# Mutating a nanobody against a DUF4258 domain-containing protein

The starting design was a 120-residue nanobody (VHH) set against a DUF4258 domain-containing protein from the Parcubacteria group, with its CDR3 loop making the widest-ranging contacts. All structures and binding changes were computed predictions, not laboratory measurements.

Target sequence: MTIVFTKHARAKFAVLRRHGIRVTEEMVIRAVERPEAVDHARAPLRIAQTTLDAAHVLRVIYRTAGRRRIIITFYPGRITQYGNRTTA

Starting nanobody: EVQLVESGGGLVQAGGSLRLSCAASGFTVSDDYMYWYRQAPGKEREWVAAIYDEGDTEYADSVKGRFTISRDNSKNTVYLQMNSLKPEDTAVYYCNVDDFRSTFGEYRYWGQGTQVTVSS

Predicted starting complex, target first:
């Protein structure tokens, strides 16, 4: 399974950094490979979720195309909104 | 302001065809992921088809081989060509776009829907 980033996903690292949020490519890859939860409500897309910090989870939206997992976007979500609801 | 307007629904006999249109404004259809969903009476909304920014497509198993999603960038419009229609395809059809520009969340925009009724 190969992980690939869209142009938008590649650009998202700098966007988040400008808002004081440091997310690395390694963190995104780990979220998809070893998620703490997966949200399936966005078929056909999936949302992998991992802890980011004390108040946030990292949500990574991706799709599968053959042997590839294509990272579409990612963002920090509040644990109070997402942390107790998603177990896949 | 993002707006999506579906059209082309109607009444058709089983085995027939319809072409749905989704006219978009406030964004460029080639830059985003576009989808068709449908909702039959008494059922949850279900995904039907997707077209992605590179032009690749994906379909739900129930419509694969019968439905085709496409777009016309010059008209900023997405289409759903529905062939070999069955009574089970009767539903309100919605187009939908993901807004990837959001920094701290996910936004989706929905049209108002267009009714497709397939009679036996």
């Amino acid at each position: 399974m190969t992980i690939v980033f869209t142009k938008h996903a590649r650009a998202k690292f700098a966007v988040l950094r400008r808002h004081g949020i440091r997310v690395t490519e390694e963190m995104v890859i780990r979220a998809v490979e070893r998620p703490e939860a997966v949200d399936h409500a966005r078929a056909p897309l999936r949302i992998a979720q991992t802890t980011l910090d004390a108040a946030h989870v990292l949500r990574v939206i991706y799709r599968t195309a053959g042997r590839r997992r294509i990272i579409i976007t990612f963002y920090p979500g509040r644990i109070t909104q997402y942390g107790n609801r998603t177990t896949a | 302001e993002v707006q999506l307007v579906e059209s082309g629904g109607g009444l058709v006999q089983a085995g027939g065809s319809l072409r749905l249109s989704c006219a978009a404004s406030g964004f460029t259809v080639s830059d985003d992921y576009m989808y068709w969903y449908r909702q039959a009476p008494g059922k949850e909304r279900e995904w039907v088809a997707a077209i992605y920014d590179e032009g690749d497509t994906e379909y739900a198993d129930s419509v694969k081989g019968r439905f085709t999603i496409s777009r016309d960038n010059s008209k900023n419009t997405v289409y759903l060509q529905m062939n070999s229609l069955k009574p089970e395809d009767t539903a309100v059809y919605y187009c939908n776009v993901d807004d990837f520009r959001s920094t701290f969340g996910e936004y989706r925009y929905w049209g108002q829907g267009t009714q497709v009724t397939v009679s036996s």

Residues are numbered sequentially along each chain, not by an antibody scheme, and all mutations were in the binder.

In CDR3, F100 lay against target H8, I72 and T73, and F104 against target H19, I21 and P76. Binder D98 and E106 formed salt bridges with target R42, which also lay near the like-charged binder R108. CDR1 and the framework covered target A43, P44 and I72, while CDR2 met target R63. Each round was compared with the baseline, the best design up to that point.

## 1. E58M+F100W

E58M+F100W lowered predicted affinity, and the variant could not be placed reliably. Binder E58 had only grazed target P44, whereas F100 had rested on target H8, I72 and T73. The larger tryptophan may have fitted that surface poorly, though the methionine could also have contributed.

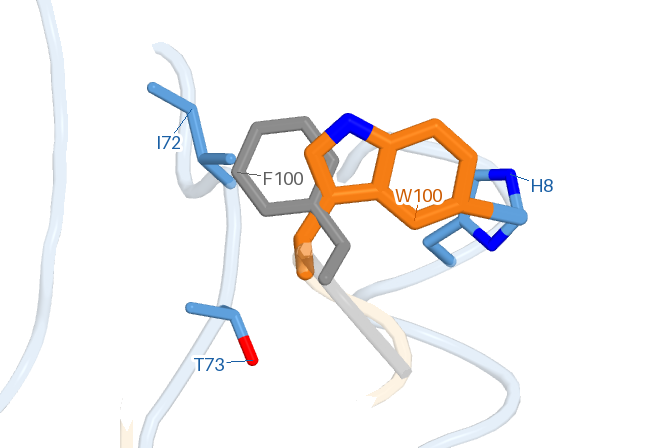
F100W is shown with the old side chain in gray, the new one in orange, and target H8, I72 and T73 in blue. Dashes in these pictures mark polar contacts in a single prediction; a bond that most other predictions lack is treated as absent in the text.

## 2. E106P+R108Q

E106P+R108Q was predicted to be neutral and was not kept. Proline retained packing on target I61 and Y75 but gave up the salt bridges to target R42 and R59 and the hydrogen bond to Y75. Glutamine replaced a like-charge encounter with R42 by a hydrogen bond, which may have offset those losses.

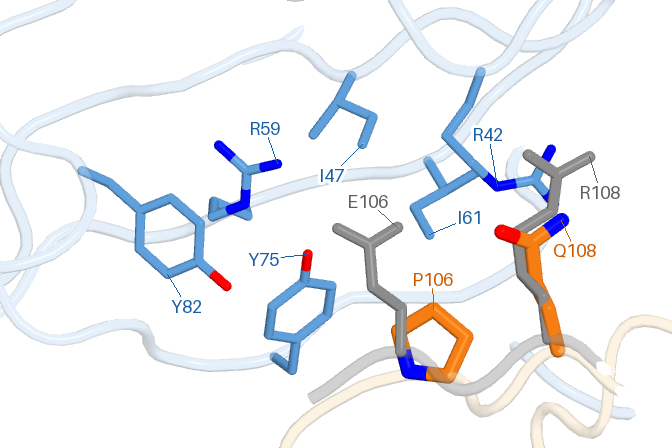
E106P and R108Q are shown with target R42, R59, I61 and Y75.

## 3. Y52K+D56E+D98E+R108P

Computed binding went down sharply with Y52K+D56E+D98E+R108P, and no dependable pose emerged. Binder Y52 and D56 had engaged target R63, while D98 and R108 had met target R42. Lysine beside an arginine risks repulsion, and longer acids may misalign salt bridges, but these effects could not be separated.

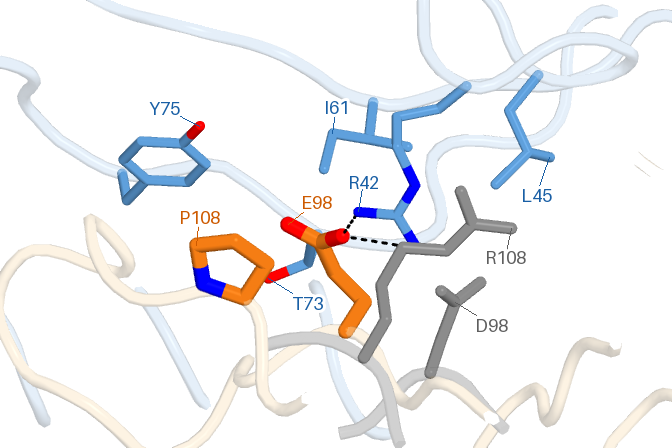
D98E and R108P are shown with target R42, L45 and I61.

## 4. D56H+R101I

D56H+R101I was predicted to be deleterious and left the pose uncertain. Binder R101 had only brushed target H8, but D56 had paired with target R63. Histidine cannot supply that negative charge, making the salt bridge the more plausible loss.

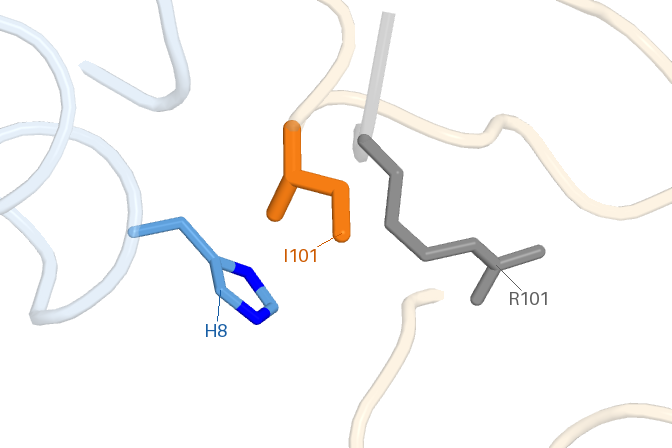
R101I is shown beside target H8.

## 5. F104I+R108Q

With F104I+R108Q, predicted affinity fell and the complex could not be modelled confidently. Binder F104 had covered target H19, I21 and P76, a span that isoleucine may not reach. R108Q, beside target R42, had been tolerated in round 2, but with a different partner mutation.

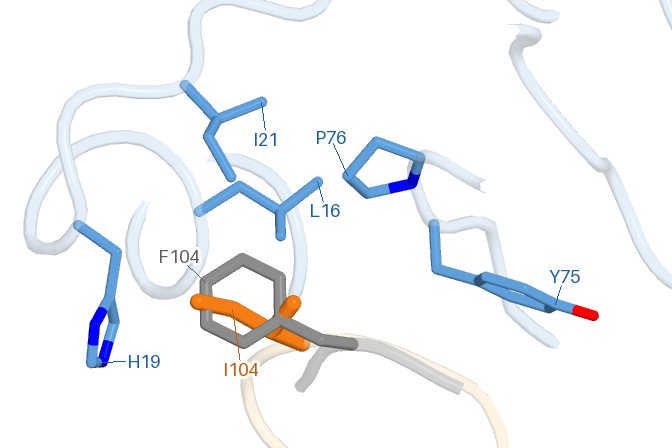
F104I is shown with target H19, I21 and P76.

## 6. Y52W+R108T

Y52W+R108T reduced computed binding. Tryptophan kept the contact with target R63 and reached target L45, while threonine nearly withdrew from target R42. Binder E58 and N96 gained polar contacts, but binder Y35 came off target P44 and W47 came off target A43. The lost packing may have outweighed the gains.

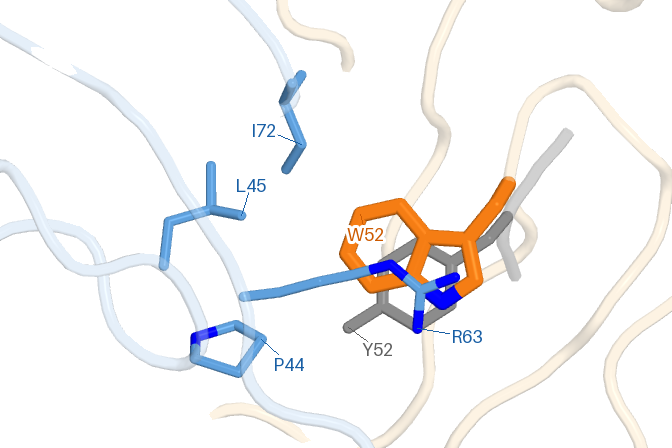
Y52W is shown with target P44, L45 and R63.

## 7. F104I+E106Q

F104I+E106Q left predicted affinity essentially unchanged, so the starting design remained the baseline. Isoleucine made no persistent target contact, and glutamine lost the salt bridges, retaining only packing on target Y75. The contacts did not explain this tolerance, which also showed that F104I alone could not safely be blamed for round 5.

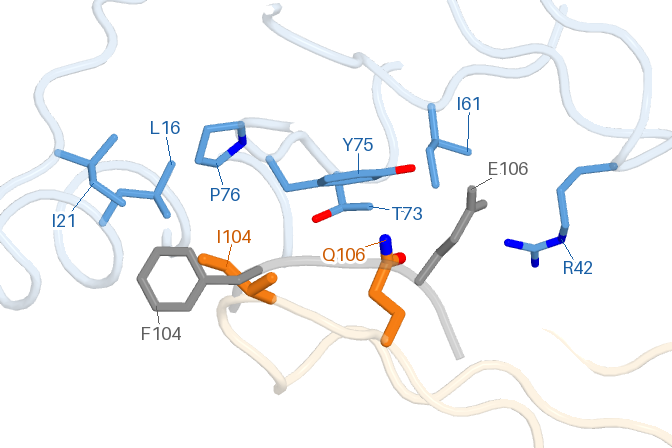
F104I and E106Q are shown with target I21, R42, Y75 and P76.

## 8. Y33F+Y35I+D53S+G105D

Predicted affinity rose with Y33F+Y35I+D53S+G105D, and all four mutations entered the new baseline. Binder F33 and I35 kept the tyrosines' contacts with target I72 and P44, respectively, and both reached target L45, as did binder Y52. Binder E54 gained a salt bridge to target R63 and N96 a hydrogen bond to target R42, while T103 lost its packing on target V15.

Neither binder S53 nor D105 touched the target consistently. Better nonpolar coverage of L45 was therefore a plausible explanation, although no mutation was tested alone.

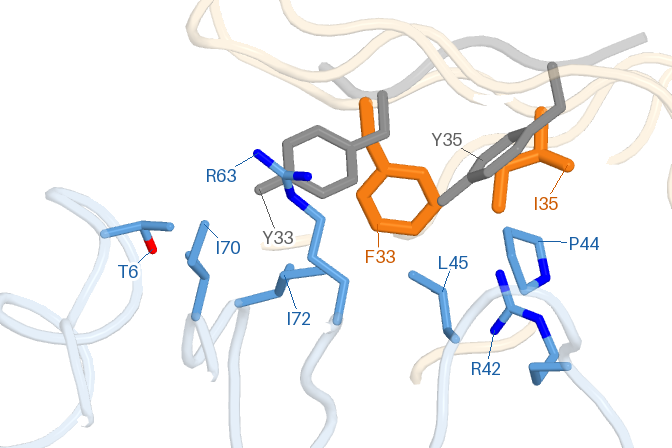
Y33F and Y35I are shown with target P44, L45 and I72.

## 9. F33Y+I35L

F33Y+I35L was predicted to be strongly deleterious, with no trustworthy pose. The replaced residues had shared target L45, flanked by target I72 and P44. Restoring a hydroxyl and moving a side-chain branch are small changes, suggesting that this nonpolar patch was sensitive to polarity, shape or both.

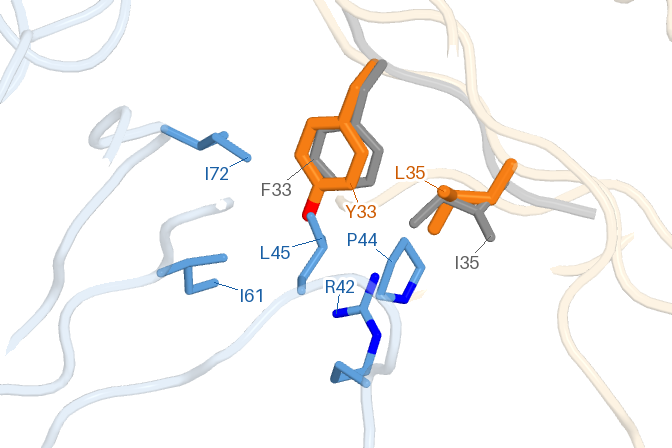
F33Y and I35L are shown with target P44, L45 and I72.

## 10. E58V+F100I

Computed binding went down with E58V+F100I, and the nanobody shifted. Valine added target L45 to the existing P44 contact, but isoleucine lost the phenylalanine's packing on target H8, I72 and T73 and merely skimmed target V15. Binder I35 left P44 and L45, and new framework contacts with target R42 apparently did not compensate.

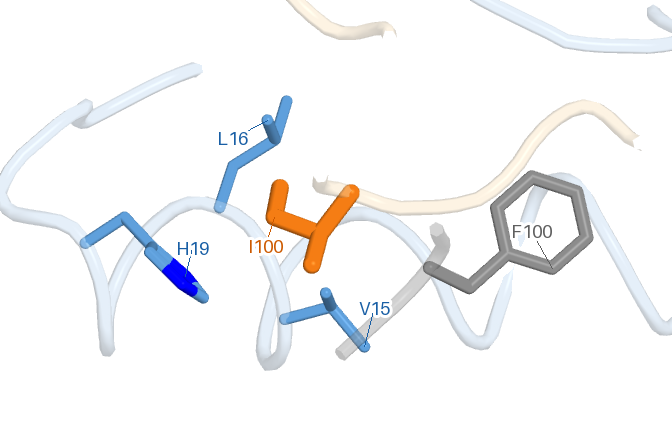
F100I is shown with target V15, L16 and H19, with the old binder laid onto the new pose.

## 11. I35V+E58V

I35V+E58V caused a large fall in predicted affinity and gave no reliable placement. Both original residues had touched target P44, and binder I35 had also met target L45. Valine is one carbon shorter and may have underfilled that contact, though E58V had already accompanied a decline in round 10.

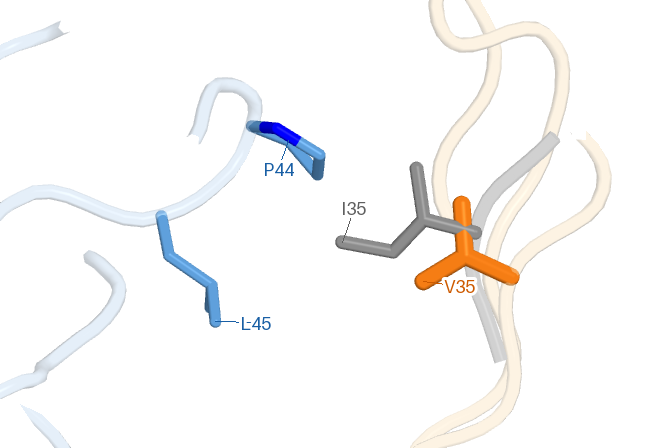
I35V is shown with target P44 and L45.

## 12. I35L+E54S+D98E+T103Y

I35L+E54S+D98E+T103Y sent computed binding far down, leaving the pose unresolved. Serine removed the charge that had paired with target R63, while leucine and glutamate altered the residues facing target L45 and R42. Tyrosine added bulk where binder T103 had lightly touched target L16, H19 and their neighbours. No single cause could be assigned.

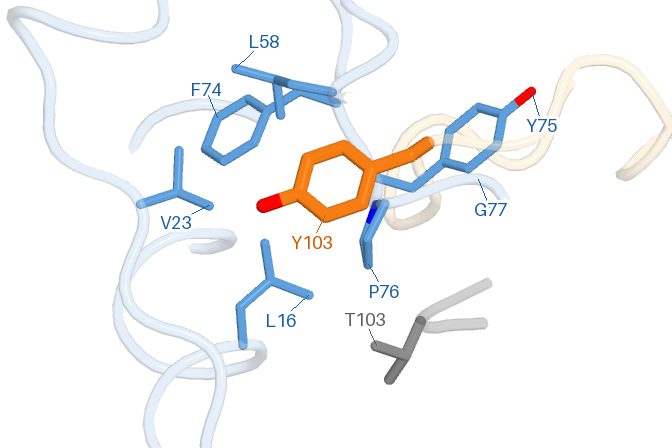
T103Y is shown near target L16, Y75 and P76, with the variant laid onto the earlier design's pose.

## 13. E58Y+N96K+F100E+T103W

Predicted affinity fell steeply with E58Y+N96K+F100E+T103W, and the pose moved. Binder Y58 traded target P44 for L45, R63 and I72. Binder E100 formed hydrogen bonds to target H8 and T73 and a salt bridge to target K12, while W103 packed on target L16, I21 and P76.

However, binder K96 lost the hydrogen bond to target R42, binder F33 and I35 both left target L45, and I35 also left P44. The new contacts seemed a poor exchange for the earlier seating.

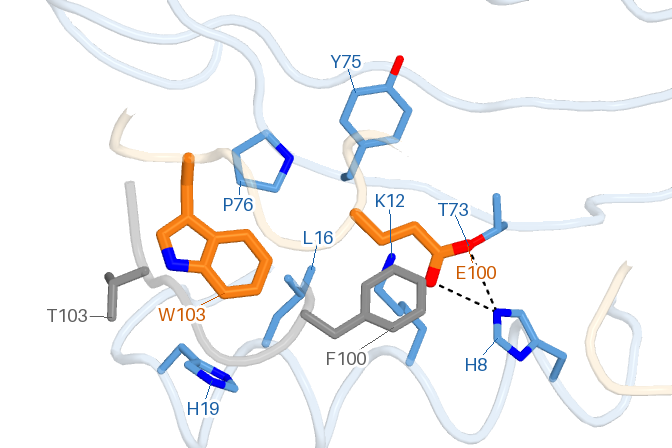
F100E and T103W are shown with target H8, K12, L16 and P76, with the old binder laid onto the new pose.

## 14. D98E+Y107E

D98E+Y107E was predicted to be deleterious. Glutamate at binder position 98 preserved the salt bridge to target R42 and added packing on target L45. Binder position 107 went from no lasting contact to a slight one with R42. These contacts did not account for the decline.

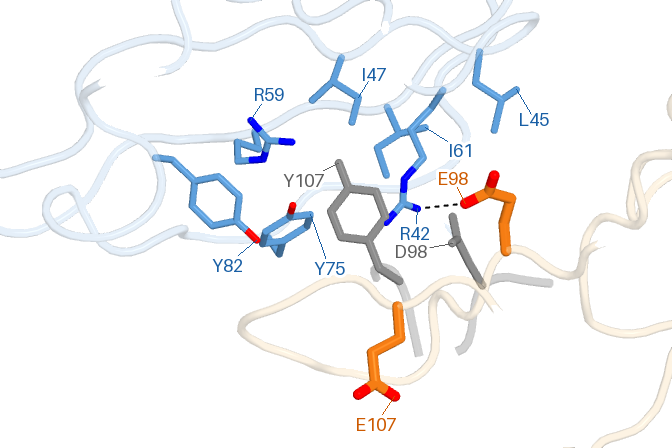
D98E and Y107E are shown with target R42 and L45.

## 15. F33L+A50I+Y52F+Y107F

Computed binding dropped markedly with F33L+A50I+Y52F+Y107F, and no convincing pose was found. Binder F33 and Y52 had packed around target L45, A50 had just reached target P44, and Y107 had made no stable contact. The larger isoleucine might have crowded P44, but the cause remained uncertain.

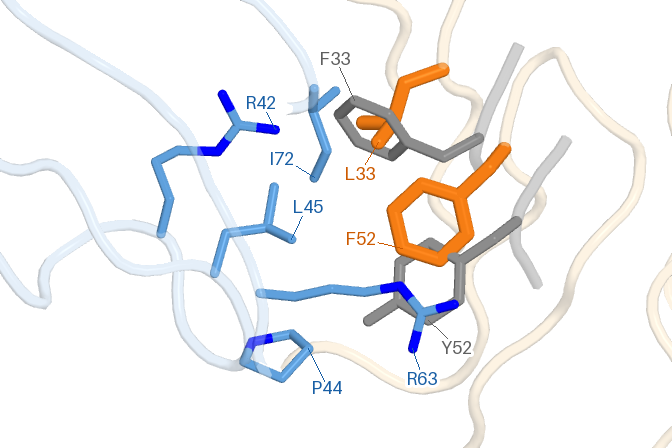
F33L and Y52F are shown with target L45, R63 and I72.

## 16. I35Y+D98N

I35Y+D98N greatly lowered predicted affinity and left the placement in doubt. Asparagine removed the charge that had paired with target R42, and tyrosine returned a bulky ring to the position facing target P44 and L45. The starting design had accommodated that tyrosine, so any penalty from it may have depended on its surroundings.

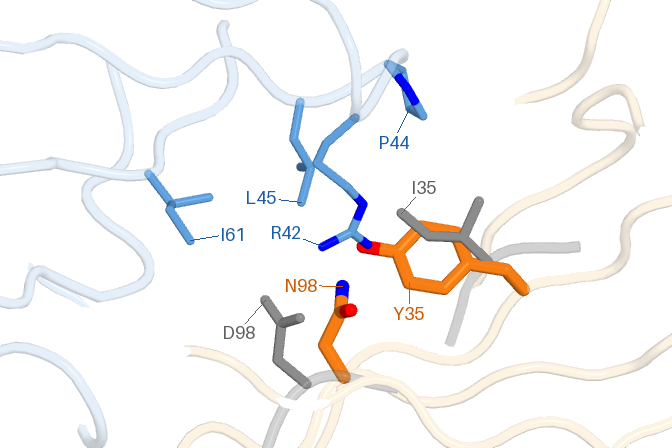
I35Y and D98N are shown with target R42, P44 and L45.

## 17. I35Y+E58F

I35Y+E58F was predicted to be highly deleterious, again without a credible pose. Both replaced residues had contacted target P44, and two aromatic rings may have overfilled that space. Binder D98 was intact here, so a large decline did not require losing its charge.

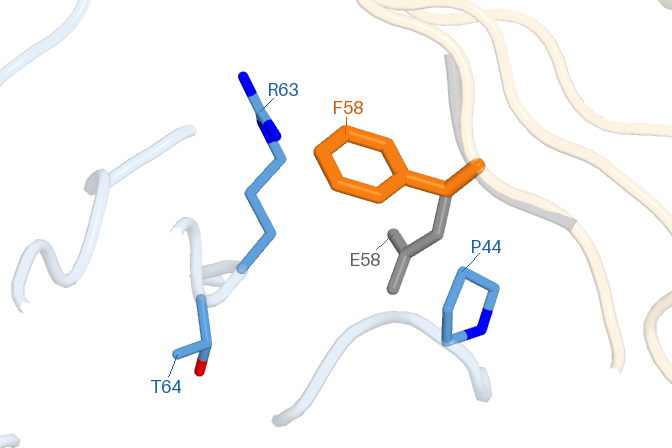
E58F is shown with target P44 and R63, with the variant laid onto the earlier design's pose.

## 18. F33T+F100P

Predicted affinity rose sharply with F33T+F100P, and both mutations were kept. Threonine left target L45 and only grazed target I72, while proline retained packing on target H8 alone. Binder D31 gained a salt bridge to target K7, D32 a hydrogen bond to H8, and F104 packing on target H56. Binder I35, Y37 and N96 lost their contacts with target P44, A43 and R42, respectively.

Removing two rings may have let CDR1 approach the helix carrying target K7 and H8, and proline may have stiffened CDR3. Neither mutation could be credited separately.

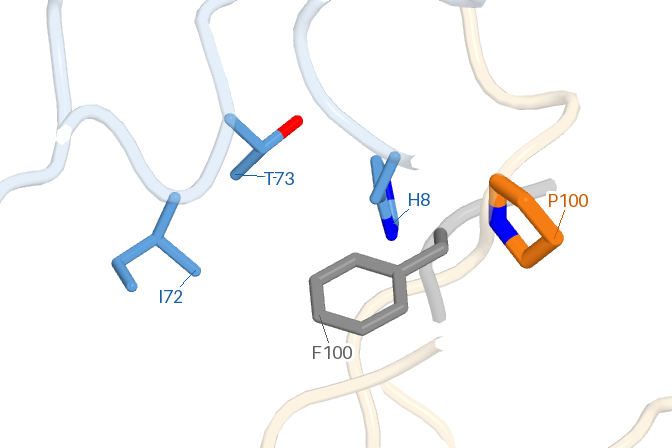
F100P is shown with target H8, I72 and T73.

## The resulting design

The best design came from round 18 and differed from the start by Y33T+Y35I+D53S+F100P+G105D. Its predicted affinity was far higher, and its interface was modelled with confidence.

Final nanobody: EVQLVESGGGLVQAGGSLRLSCAASGFTVSDDTMIWYRQAPGKEREWVAAIYSEGDTEYADSVKGRFTISRDNSKNTVYLQMNSLKPEDTAVYYCNVDDPRSTFDEYRYWGQGTQVTVSS

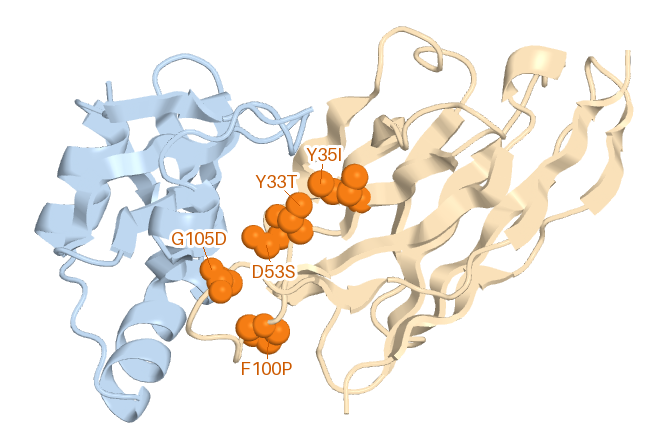
The final complex is shown with the target in pale blue, the binder in pale orange, and side chains differing from the start as orange spheres.

## What the predictions favor against this target

The predictions favored acidic side chains facing the target's basic residues: binder D31 at K7, E54 and D56 at R63, and D98 and E106 at R42. Every variant replacing binder D98 fared worse, even with glutamate, whereas E106 was replaced twice with little effect.

They also favored closely fitted packing on target A43, P44 and L45, supplied by binder I35, W47, Y52 and E58. Isoleucine was preferred at position 35, where later changes to leucine, valine or tyrosine all accompanied large predicted losses.

Near target H8 and I72, the favored combination was a compact threonine at binder position 33 and proline at 100, with D32 hydrogen-bonding to H8. Farther along CDR3, T103 rested on target L16 and H19, F104 on target I21, H56 and P76, and the D105 backbone bonded to that of P76.

The predictions argued against hydrophobic replacements for binder E58, aromatic bulk at 103, removing the acids facing target R63, and gaining contacts at the cost of I35's packing on target L45. Because every round combined mutations, these preferences remain inferences about individual positions.